The site on the ATP synthase epsilon chain from Bacteroidales posed a problem of mixed chemistry: its β-strands displayed valines, a phenylalanine and a cysteine alongside lysine, arginine and glutamate. A binder had to cover nonpolar surface while leaving the neighboring charges paired or exposed to water. Here the binder was a 118-residue nanobody. All structures and effects on binding were computed from a predictive model and its assessment of the interface, not measured.

Target sequence: MLQLVIVSPSGVVSRTAVEKVSFPGEMGAFTVLQGHAPLVSGLVRGEIVYAADGREERVGIVGGFVKVCRDEVEACVEIDAAKN

Starting nanobody: QVQLQESGGGLVQAGGSLRLSCAASGYSISPYTMGWYRQAPGKEREFVAAISSDGDTFYADSVKGRFTISRDNAKNTVYLQMNSLKPEDTAVYYCAAIDLGENPRFYWGQGTQVTVSS

The two are predicted to dock like this:
């Protein structure tokens, strides 16, 4: 399982274990799975998508950044209030 | 909890430079991602730059190539070097310590005003 943390200046958006999570990266959308190589990436406007409690979760963002290392996924984002 | 105090703000002409400092006390900044955010009148606080505990840097598109974030863990201080300043950079600049551990949260400084005149 990946350990996913999504934070914004207004608070914690999510802290959960997931099998995969998708991000709107600067070079295009990408998905992180267990065992992913280390990655740092800027994020653009779009949605972060993951599954929690059997439900697909979508977090609208206007931008941010993400760091992936050893199955820890840490995203700092600005929330798109119109999409949440 | 970590306490953050910004300094180095002021009035500068367009094209000029400023260096902001953020001194931390109470706790070491070593485990935190440190960041700078800014807020102009009537706008939401926006991301400017961040530096991870491992030294990876991230910048908003509007400041790339002009601003440089750095940290000095021995002095418990983070810096923002701002070059080629534009009137659009006018804002209150806030230092943030971002705890991404067991209880993720932001810790904020008081802010320092940067005013860029044309």
């Amino acid at each position: 399982m990946l350990q996913l943390v999504i934070v914004s200046p207004s608070g914690v958006v999510s802290r959960t274990a997931v099998e995969k999570v998708s991000f709107p990266g600067e070079m295009g959308a990408f998905t992180v799975l267990q065992g992913h190589a280390p990655l740092v990436s800027g994020l653009v406007r779009g949605e972060i998508v993951y599954a929690a409690d059997g439900r697909e979760e979508r977090v609208g963002i206007v931008g941010g950044f993400v760091k992936v290392c050893r199955d820890e996924v840490e995203a700092c984002v600005e929330i798109d209030a119109a999409k949440n | 909890q970590v306490q953050l105090q910004e300094s180095g703000g002021g009035l500068v002409q367009a094209g000029g430079s400023l260096r902001l400092s953020c001194a931390a006390s109470g706790y070491s900044i070593s485990p935190y991602t440190m960041g700078w955010y800014r807020q102009a009148p009537g706008k939401e606080r926006e991301f400017v730059a961040a530096i991870s505990s491992d030294g990876d840097t991230f910048y908003a598109d509007s400041v790339k190539g002009r601003f440089t974030i750095s940290r000095d863990n021995a002095k418990n201080t983070v810096y923002l070097q701002m070059n080629s300043l534009k009137p659009e950079d006018t804002a209150v600049y806030y230092c943030a310590a971002i705890d991404l551990g067991e209880n993720p949260r932001f810790y904020w400084g008081q802010g320092t005003q940067v005013t860029v005149s044309s």

In the starting model, nanobody T33, F47, A50 and F58 gathered around target F65, while D54 and D56 of CDR2 formed salt bridges with target K67. CDR3 lay across target V5, V7, R15, E74 and C76, and the framework residues Y37 and W108 met target P9. Each round mutated the running best, initially this design.

In round 1, the CDR3 mutations P104A/F106L scored far below the starting design. Nanobody P104 had rested against target V5 and R15, and F106 against target V7, S8 and P9. The variant could not be placed reliably, so its contacts were unknown. Removing a proline may have loosened the loop while both side chains shrank, but the two effects were not separated.

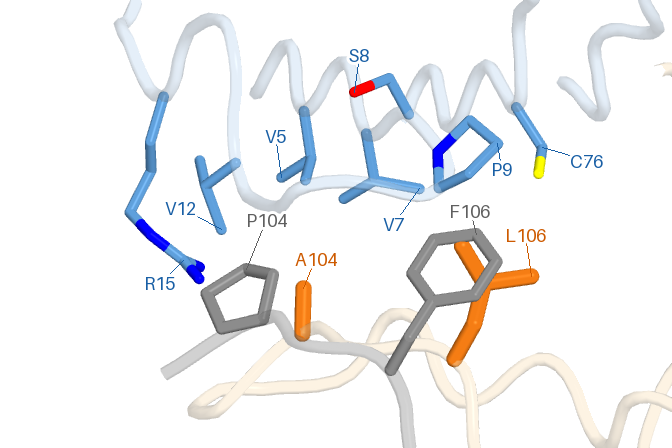
P104A/F106L near target V5, V7, P9 and R15, with old side chains in gray, new ones in orange and target residues in blue. These views use one predicted model apiece and draw its polar contacts as dashes; the description keeps to bonds found in a majority of the models.

Round 2 made D54A in CDR2, which was computed to be unfavorable. The aspartate had formed a salt bridge with target K67, whereas alanine kept no consistent contact. Nanobody F58 gained a contact with target S41, but this apparently did not make up for the missing charge pair.

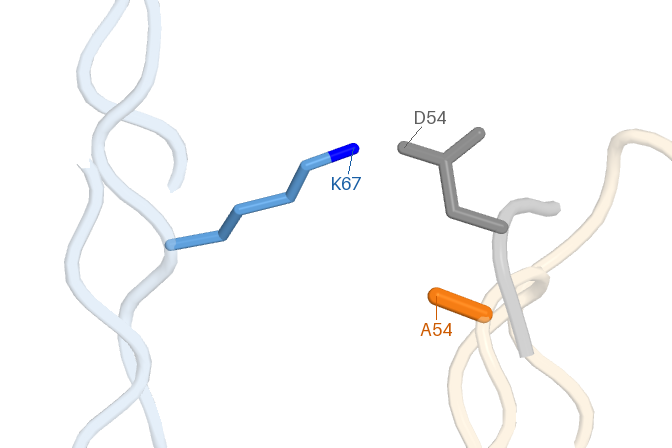
D54A beside target K67.

The CDR3 mutations of round 3, L100P/E102R, were expected to hurt binding greatly. Nanobody L100 had covered target V7, E74 and C76, and E102 had shared a backbone hydrogen bond with target R15. No dependable arrangement emerged for the variant. Proline restricts the backbone and arginine could repel target R15, so either mutation might have been responsible.

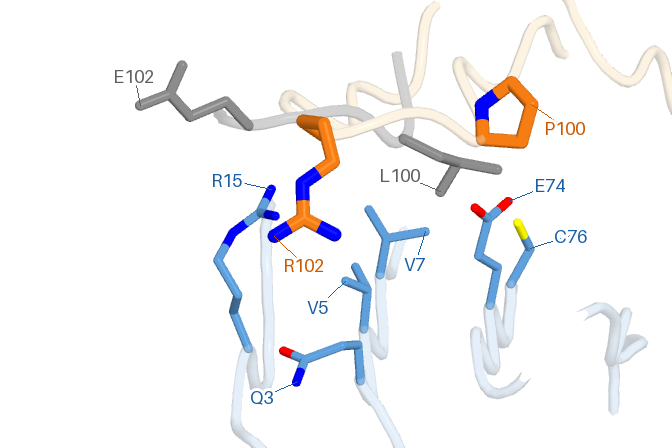
L100P/E102R with target V5, V7, R15, E74 and C76.

In round 4, L100F/F106L in CDR3 scored above the starting design and became the running best. F100 kept the leucine's contacts with target V7, E74 and C76 and extended to V5 and A75. L106 touched only target V7, where phenylalanine had also reached S8 and P9. Broader coverage by the ring at position 100 was a plausible source of the gain, although this round alone could not assign it.

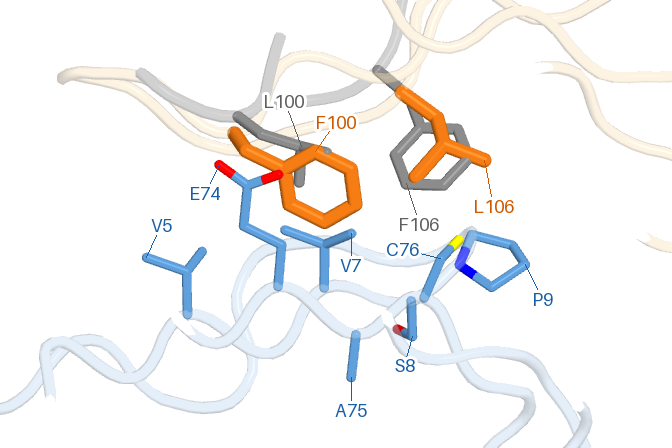
L100F/F106L with target V5, V7, S8, P9, E74, A75 and C76.

Round 5 introduced F100I/P104K in the same loop, and the pair was computed to be strongly unfavorable. It removed both the ring spread over the target strands and the proline that, in the running best, lay against target V5, V12 and R15. The variant's placement was too uncertain to interpret. As in round 1, proline was lost together with an aromatic residue, leaving its own contribution unresolved.

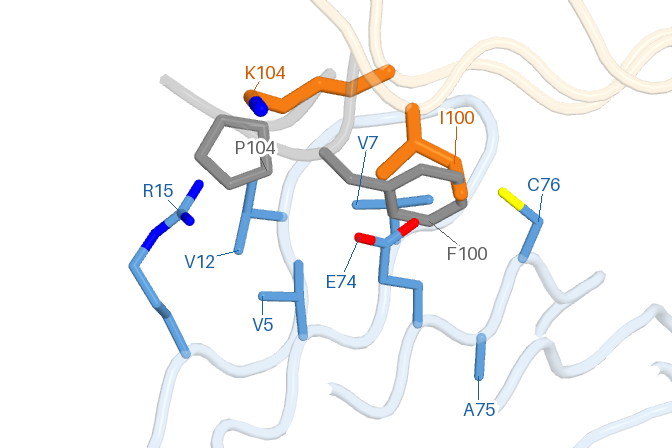
F100I/P104K with target V5, V7, V12, R15 and E74.

The CDR2 mutation S52W, in round 6, scored far above the running best and was carried forward with L100F/F106L. Serine had only grazed target K67. Tryptophan lay against target V40, F65 and K67 and formed a hydrogen bond with E74, suggesting that a broad ring bearing an NH donor suited this junction of nonpolar and charged surface. Elsewhere, backbone hydrogen bonding to target R15 shifted from nanobody E102 to F100 and G101. Nanobody F58 reached target G42, and the salt bridge from nanobody K64 to target E26 was lost.

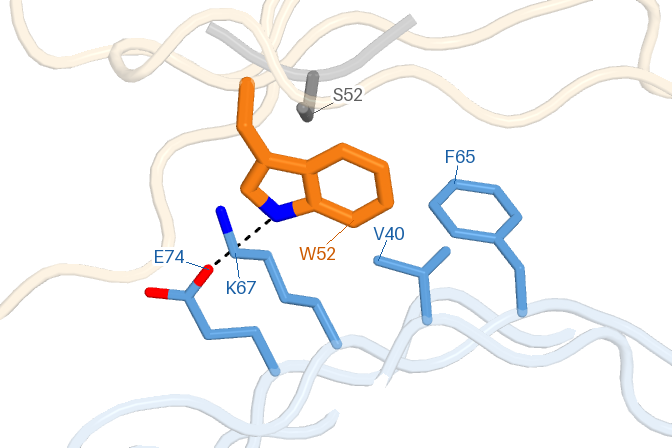
S52W among target V40, F65, K67 and E74.

In round 7, I98L/D99F in CDR3 was expected to hurt. Leucine preserved the contact that I98 now made with target V7, but F99 found no stable partner, where aspartate had marginally touched that valine. Nanobody F100 lost its hydrogen bond to target R15 and exchanged target A75 for C76, while L106 left target V7. The cost may have come from a less favorable seating of the loop.

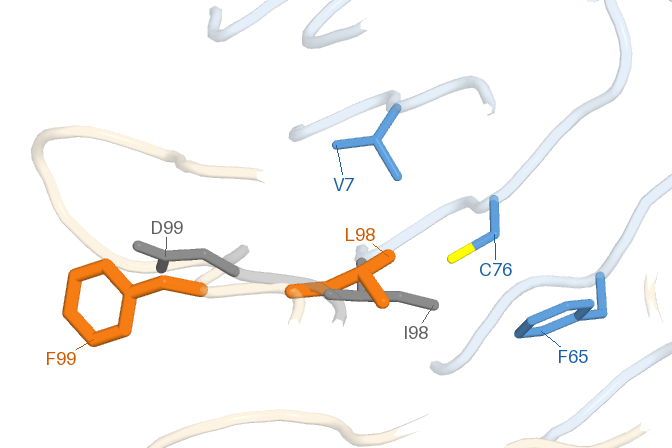
I98L/D99F with target V7, F65 and C76.

F100K, the CDR3 mutation of round 8, scored far below the running best. Lysine retained the backbone hydrogen bond to target R15 and formed a salt bridge with target E74, but gave up the ring's packing against V5, V7, E74 and A75. Nanobody T33 also gained a hydrogen bond to target E74. The new polar interactions appeared to be worth much less than the nonpolar coverage they replaced.

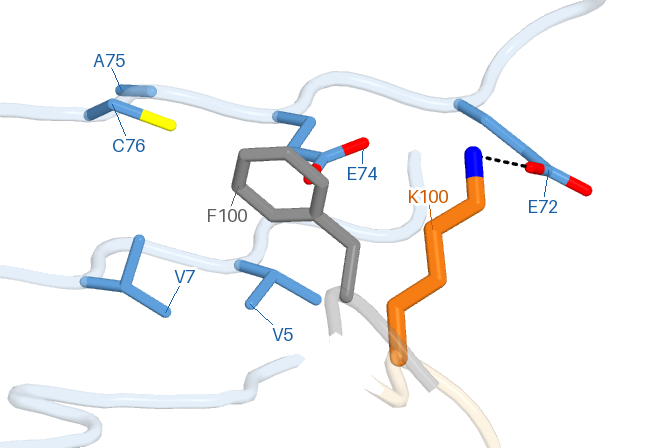
F100K with target V5, V7, E74 and A75.

Round 9 combined CDR2 and CDR3 mutations in F58Y/F100H, which was computed to be highly unfavorable. Y58 kept the contacts with target V40, S41, G42 and F65 and added a hydrogen bond to target E26. The smaller, more polar H100 held only target E74, losing V5, V7, A75 and the bond to R15. The contacts pointed toward histidine as the liability, but tyrosine was not tested alone.

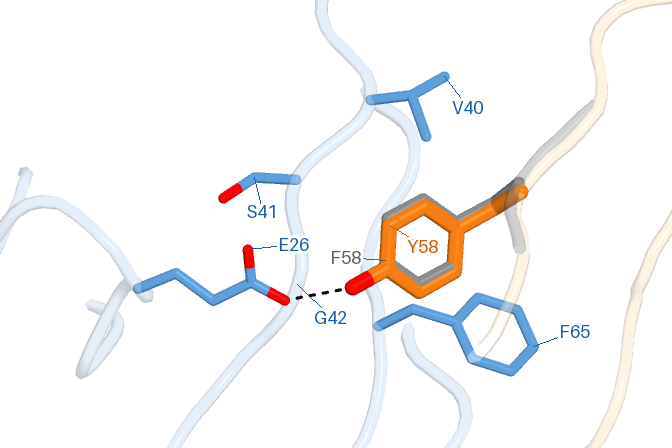
F58Y with target E26, V40, S41, G42 and F65.

In round 10, F100L restored the starting residue at this CDR3 position and scored far below the running best. Leucine reached target V5 and E74 but not V7 or A75, and its backbone no longer bonded to target R15. This single reversion isolated the value of phenylalanine in the running best. Hydrophobicity alone seemed insufficient, and the ring's size and flat shape probably mattered.

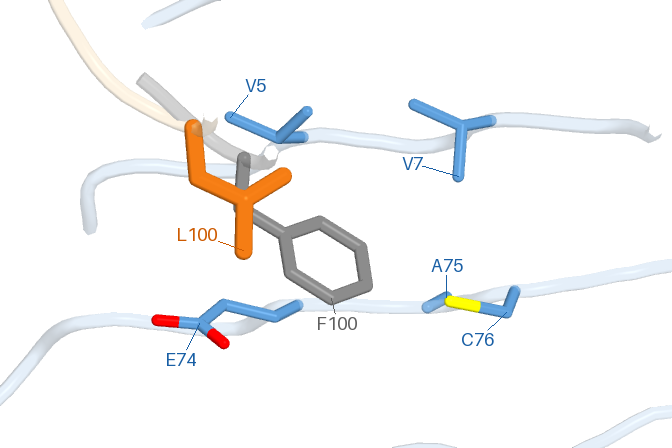
F100L with target V5, V7, E74, A75 and C76.

T33N/G101Q, spanning CDR1 and CDR3 in round 11, was expected to hurt considerably. Position 33 only brushed target E74 before and after, and Q101 kept the glycine's backbone hydrogen bond to target R15, so the mutated residues' own contacts explained little. Nearby, nanobody I98 lost target V7, F100 its bond to target R15, and L106 target P9. Glycine may have permitted a loop shape that glutamine disfavored, although a cost from asparagine could not be excluded.

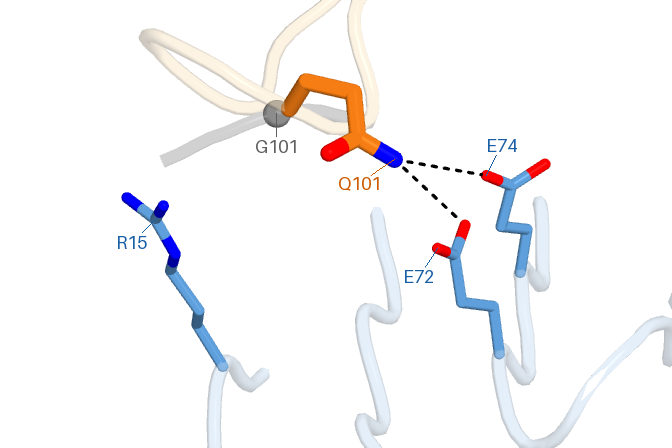
G101Q with target R15, E72 and E74.

Round 12 placed T33P in CDR1, and the variant scored below the running best. Proline lacked even the threonine's marginal contact with target E74. Nanobody P104 and L106 gained target V13 and C76, respectively, but I98 again lost target V7 and F100 its bond to target R15. A constrained CDR1 backbone may have disturbed CDR3 indirectly.

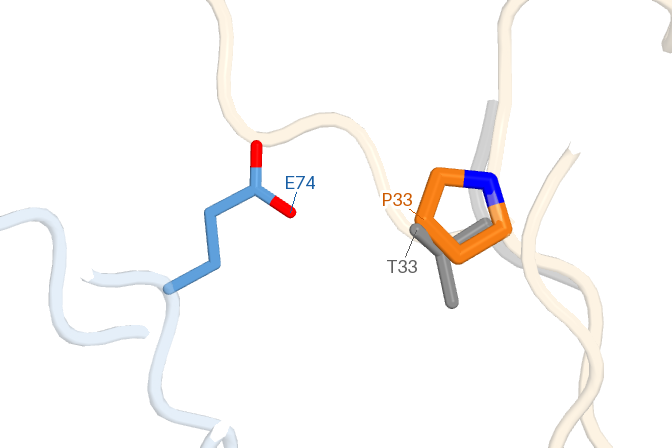
T33P beside target E74.

At the same position, T33M in round 13 scored about level with the running best and was not retained. The longer methionine reached target F65 and C76, nonpolar partners suited to its side chain. Among other shifts, nanobody F100 lost target A75 and its bond to target R15, while E102 regained a backbone bond to that arginine. Gains and losses may have roughly canceled.

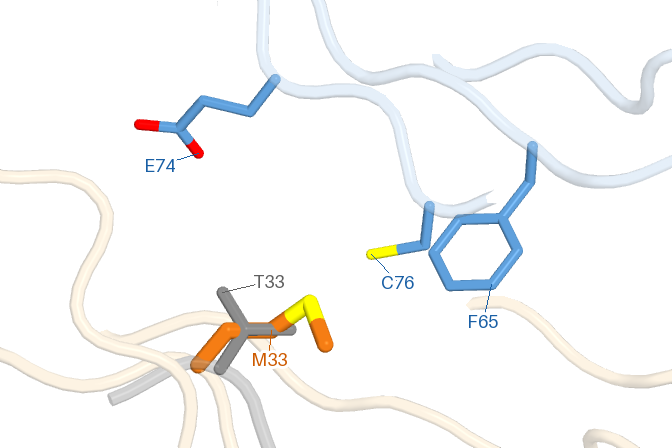
T33M with target F65, E74 and C76.

In round 14, the CDR3 pair D99V/F100L was computed to be strongly unfavorable. V99 made no lasting contact in place of the aspartate's faint one with target V7, and L100 kept only target V5 from the phenylalanine's footprint. F100L had already been very costly alone, and a nonpolar neighbor did not rescue it.

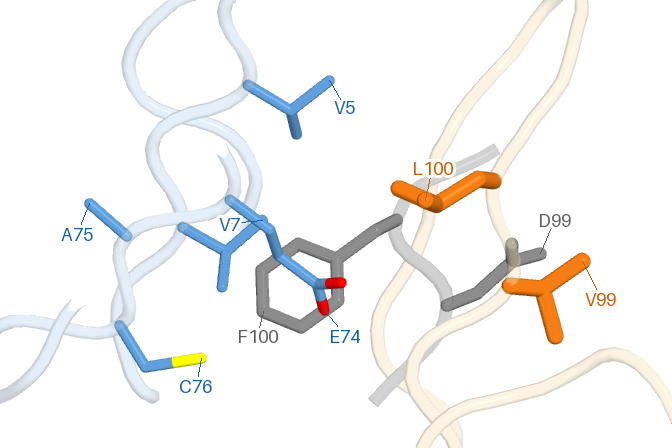
D99V/F100L with target V5, V7, E74, A75 and C76.

The CDR2 mutation D54Q, in round 15, was expected to hurt. Glutamine only skimmed target K67 and R70, where aspartate had formed a salt bridge with K67. Nanobody W52 also lost target V40, and several CDR3 contacts shifted. Together with D54A, this suggested that the negative charge mattered and that a neutral polar group could not stand in for it.

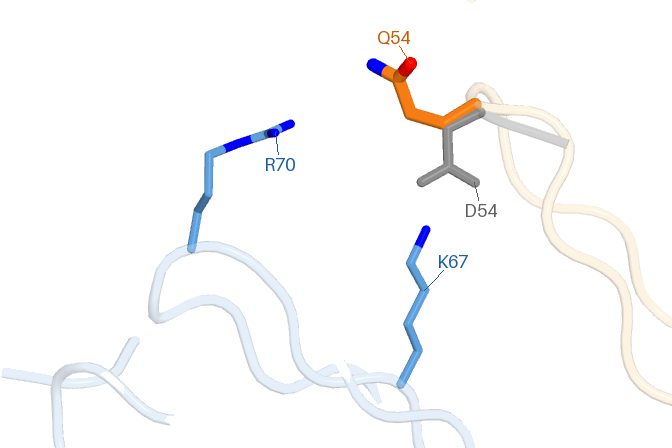
D54Q beside target K67 and R70.

Round 16 introduced I98R/F100W in CDR3, which scored far below the running best. Both original residues had lain against target V7, with F100 also covering target V5, E74 and A75. The model gave no trustworthy placement for the variant. A charge beside the valine, an oversized ring, or both could have been at fault, so tryptophan alone remained untested at position 100.

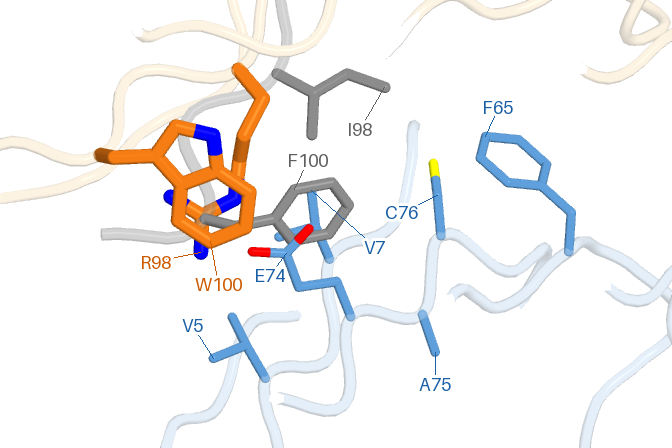
I98R/F100W laid onto the earlier design's pose, with target V5, V7, F65, E74, A75 and C76.

In round 17, W52S/E102R, in CDR2 and CDR3, was computed to be highly unfavorable. Serine was left at the fringe of target K67, without the tryptophan's packing or its hydrogen bond to target E74. Where E102 had scarcely met target R15, R102 formed a backbone hydrogen bond to it but also brought two positive charges together. Nanobody F100 and G101 lost their bonds to that arginine. Reversing round 6 could have accounted for much of the decline, with repulsion possibly adding to it.

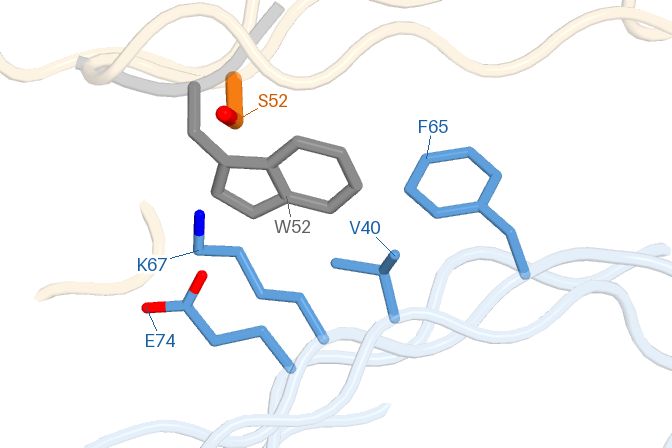
W52S among target V40, F65, K67 and E74.

A50V, the CDR2 mutation of round 18, was computed to be roughly neutral, and the running best was unchanged. Both alanine and valine rested on target F65, while nanobody L106 lost target P9 in the variant. The position appeared to tolerate a little more bulk without profiting from it.

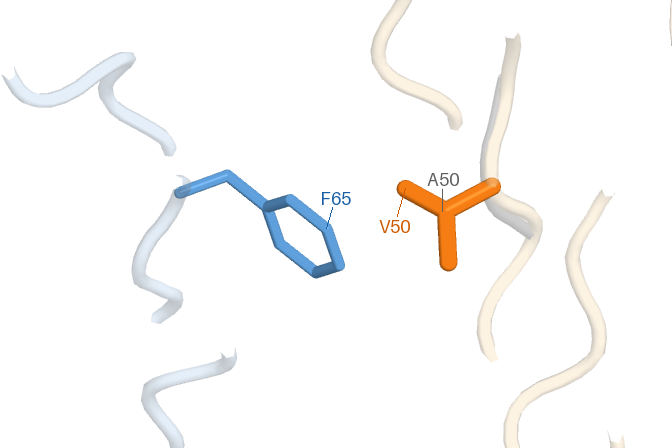
A50V beside target F65.

The best design overall was that of round 6, S52W/L100F/F106L. It scored far above the starting nanobody, and its interface was predicted with confidence.

Final nanobody: QVQLQESGGGLVQAGGSLRLSCAASGYSISPYTMGWYRQAPGKEREFVAAIWSDGDTFYADSVKGRFTISRDNAKNTVYLQMNSLKPEDTAVYYCAAIDFGENPRLYWGQGTQVTVSS

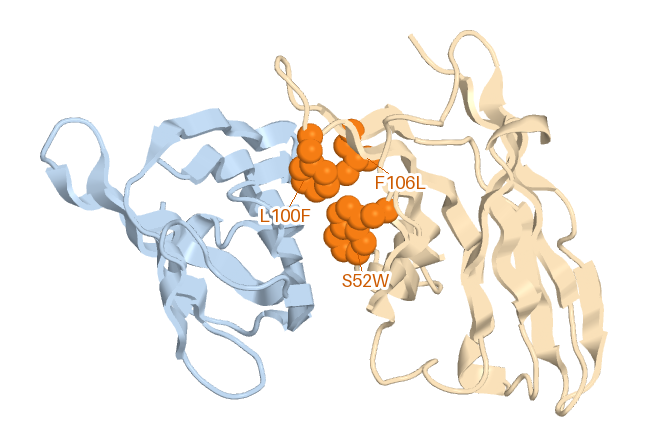
The final complex, with the target in pale blue, the nanobody in pale orange and the side chains that differ from the start as orange spheres.

Overall, the predictions favored aromatic coverage of two neighboring patches on the target strands. In CDR2, tryptophan at position 52 covered target V40, F65 and K67 while hydrogen bonding to E74, with nanobody F47, A50 and F58 completing the surroundings of target F65. In CDR3, phenylalanine at position 100 spanned target V5, V7, E74 and A75. Aspartate at position 54 was preferred to either neutral replacement and paired with target K67, as did the unmutated nanobody D56. The favored design also had backbone hydrogen bonds from F100 and G101 to target R15, nonpolar I98, P104 and L106 over the target valines, and Y37 and W108 against target P9, although the individual worth of these contacts was not established.

The predictions argued against leucine or lysine at position 100, serine at 52, loss of the charge at 54, and proline at 33. Pairs of mutations that replaced I98, D99, G101 or P104, or put arginine at 102 near target R15, also scored lower, with the blame unresolved. Extra nonpolar bulk from T33M or A50V brought no clear benefit, and no new salt bridge or hydrogen bond was computed to compensate for losing the phenylalanine over target V5 and V7.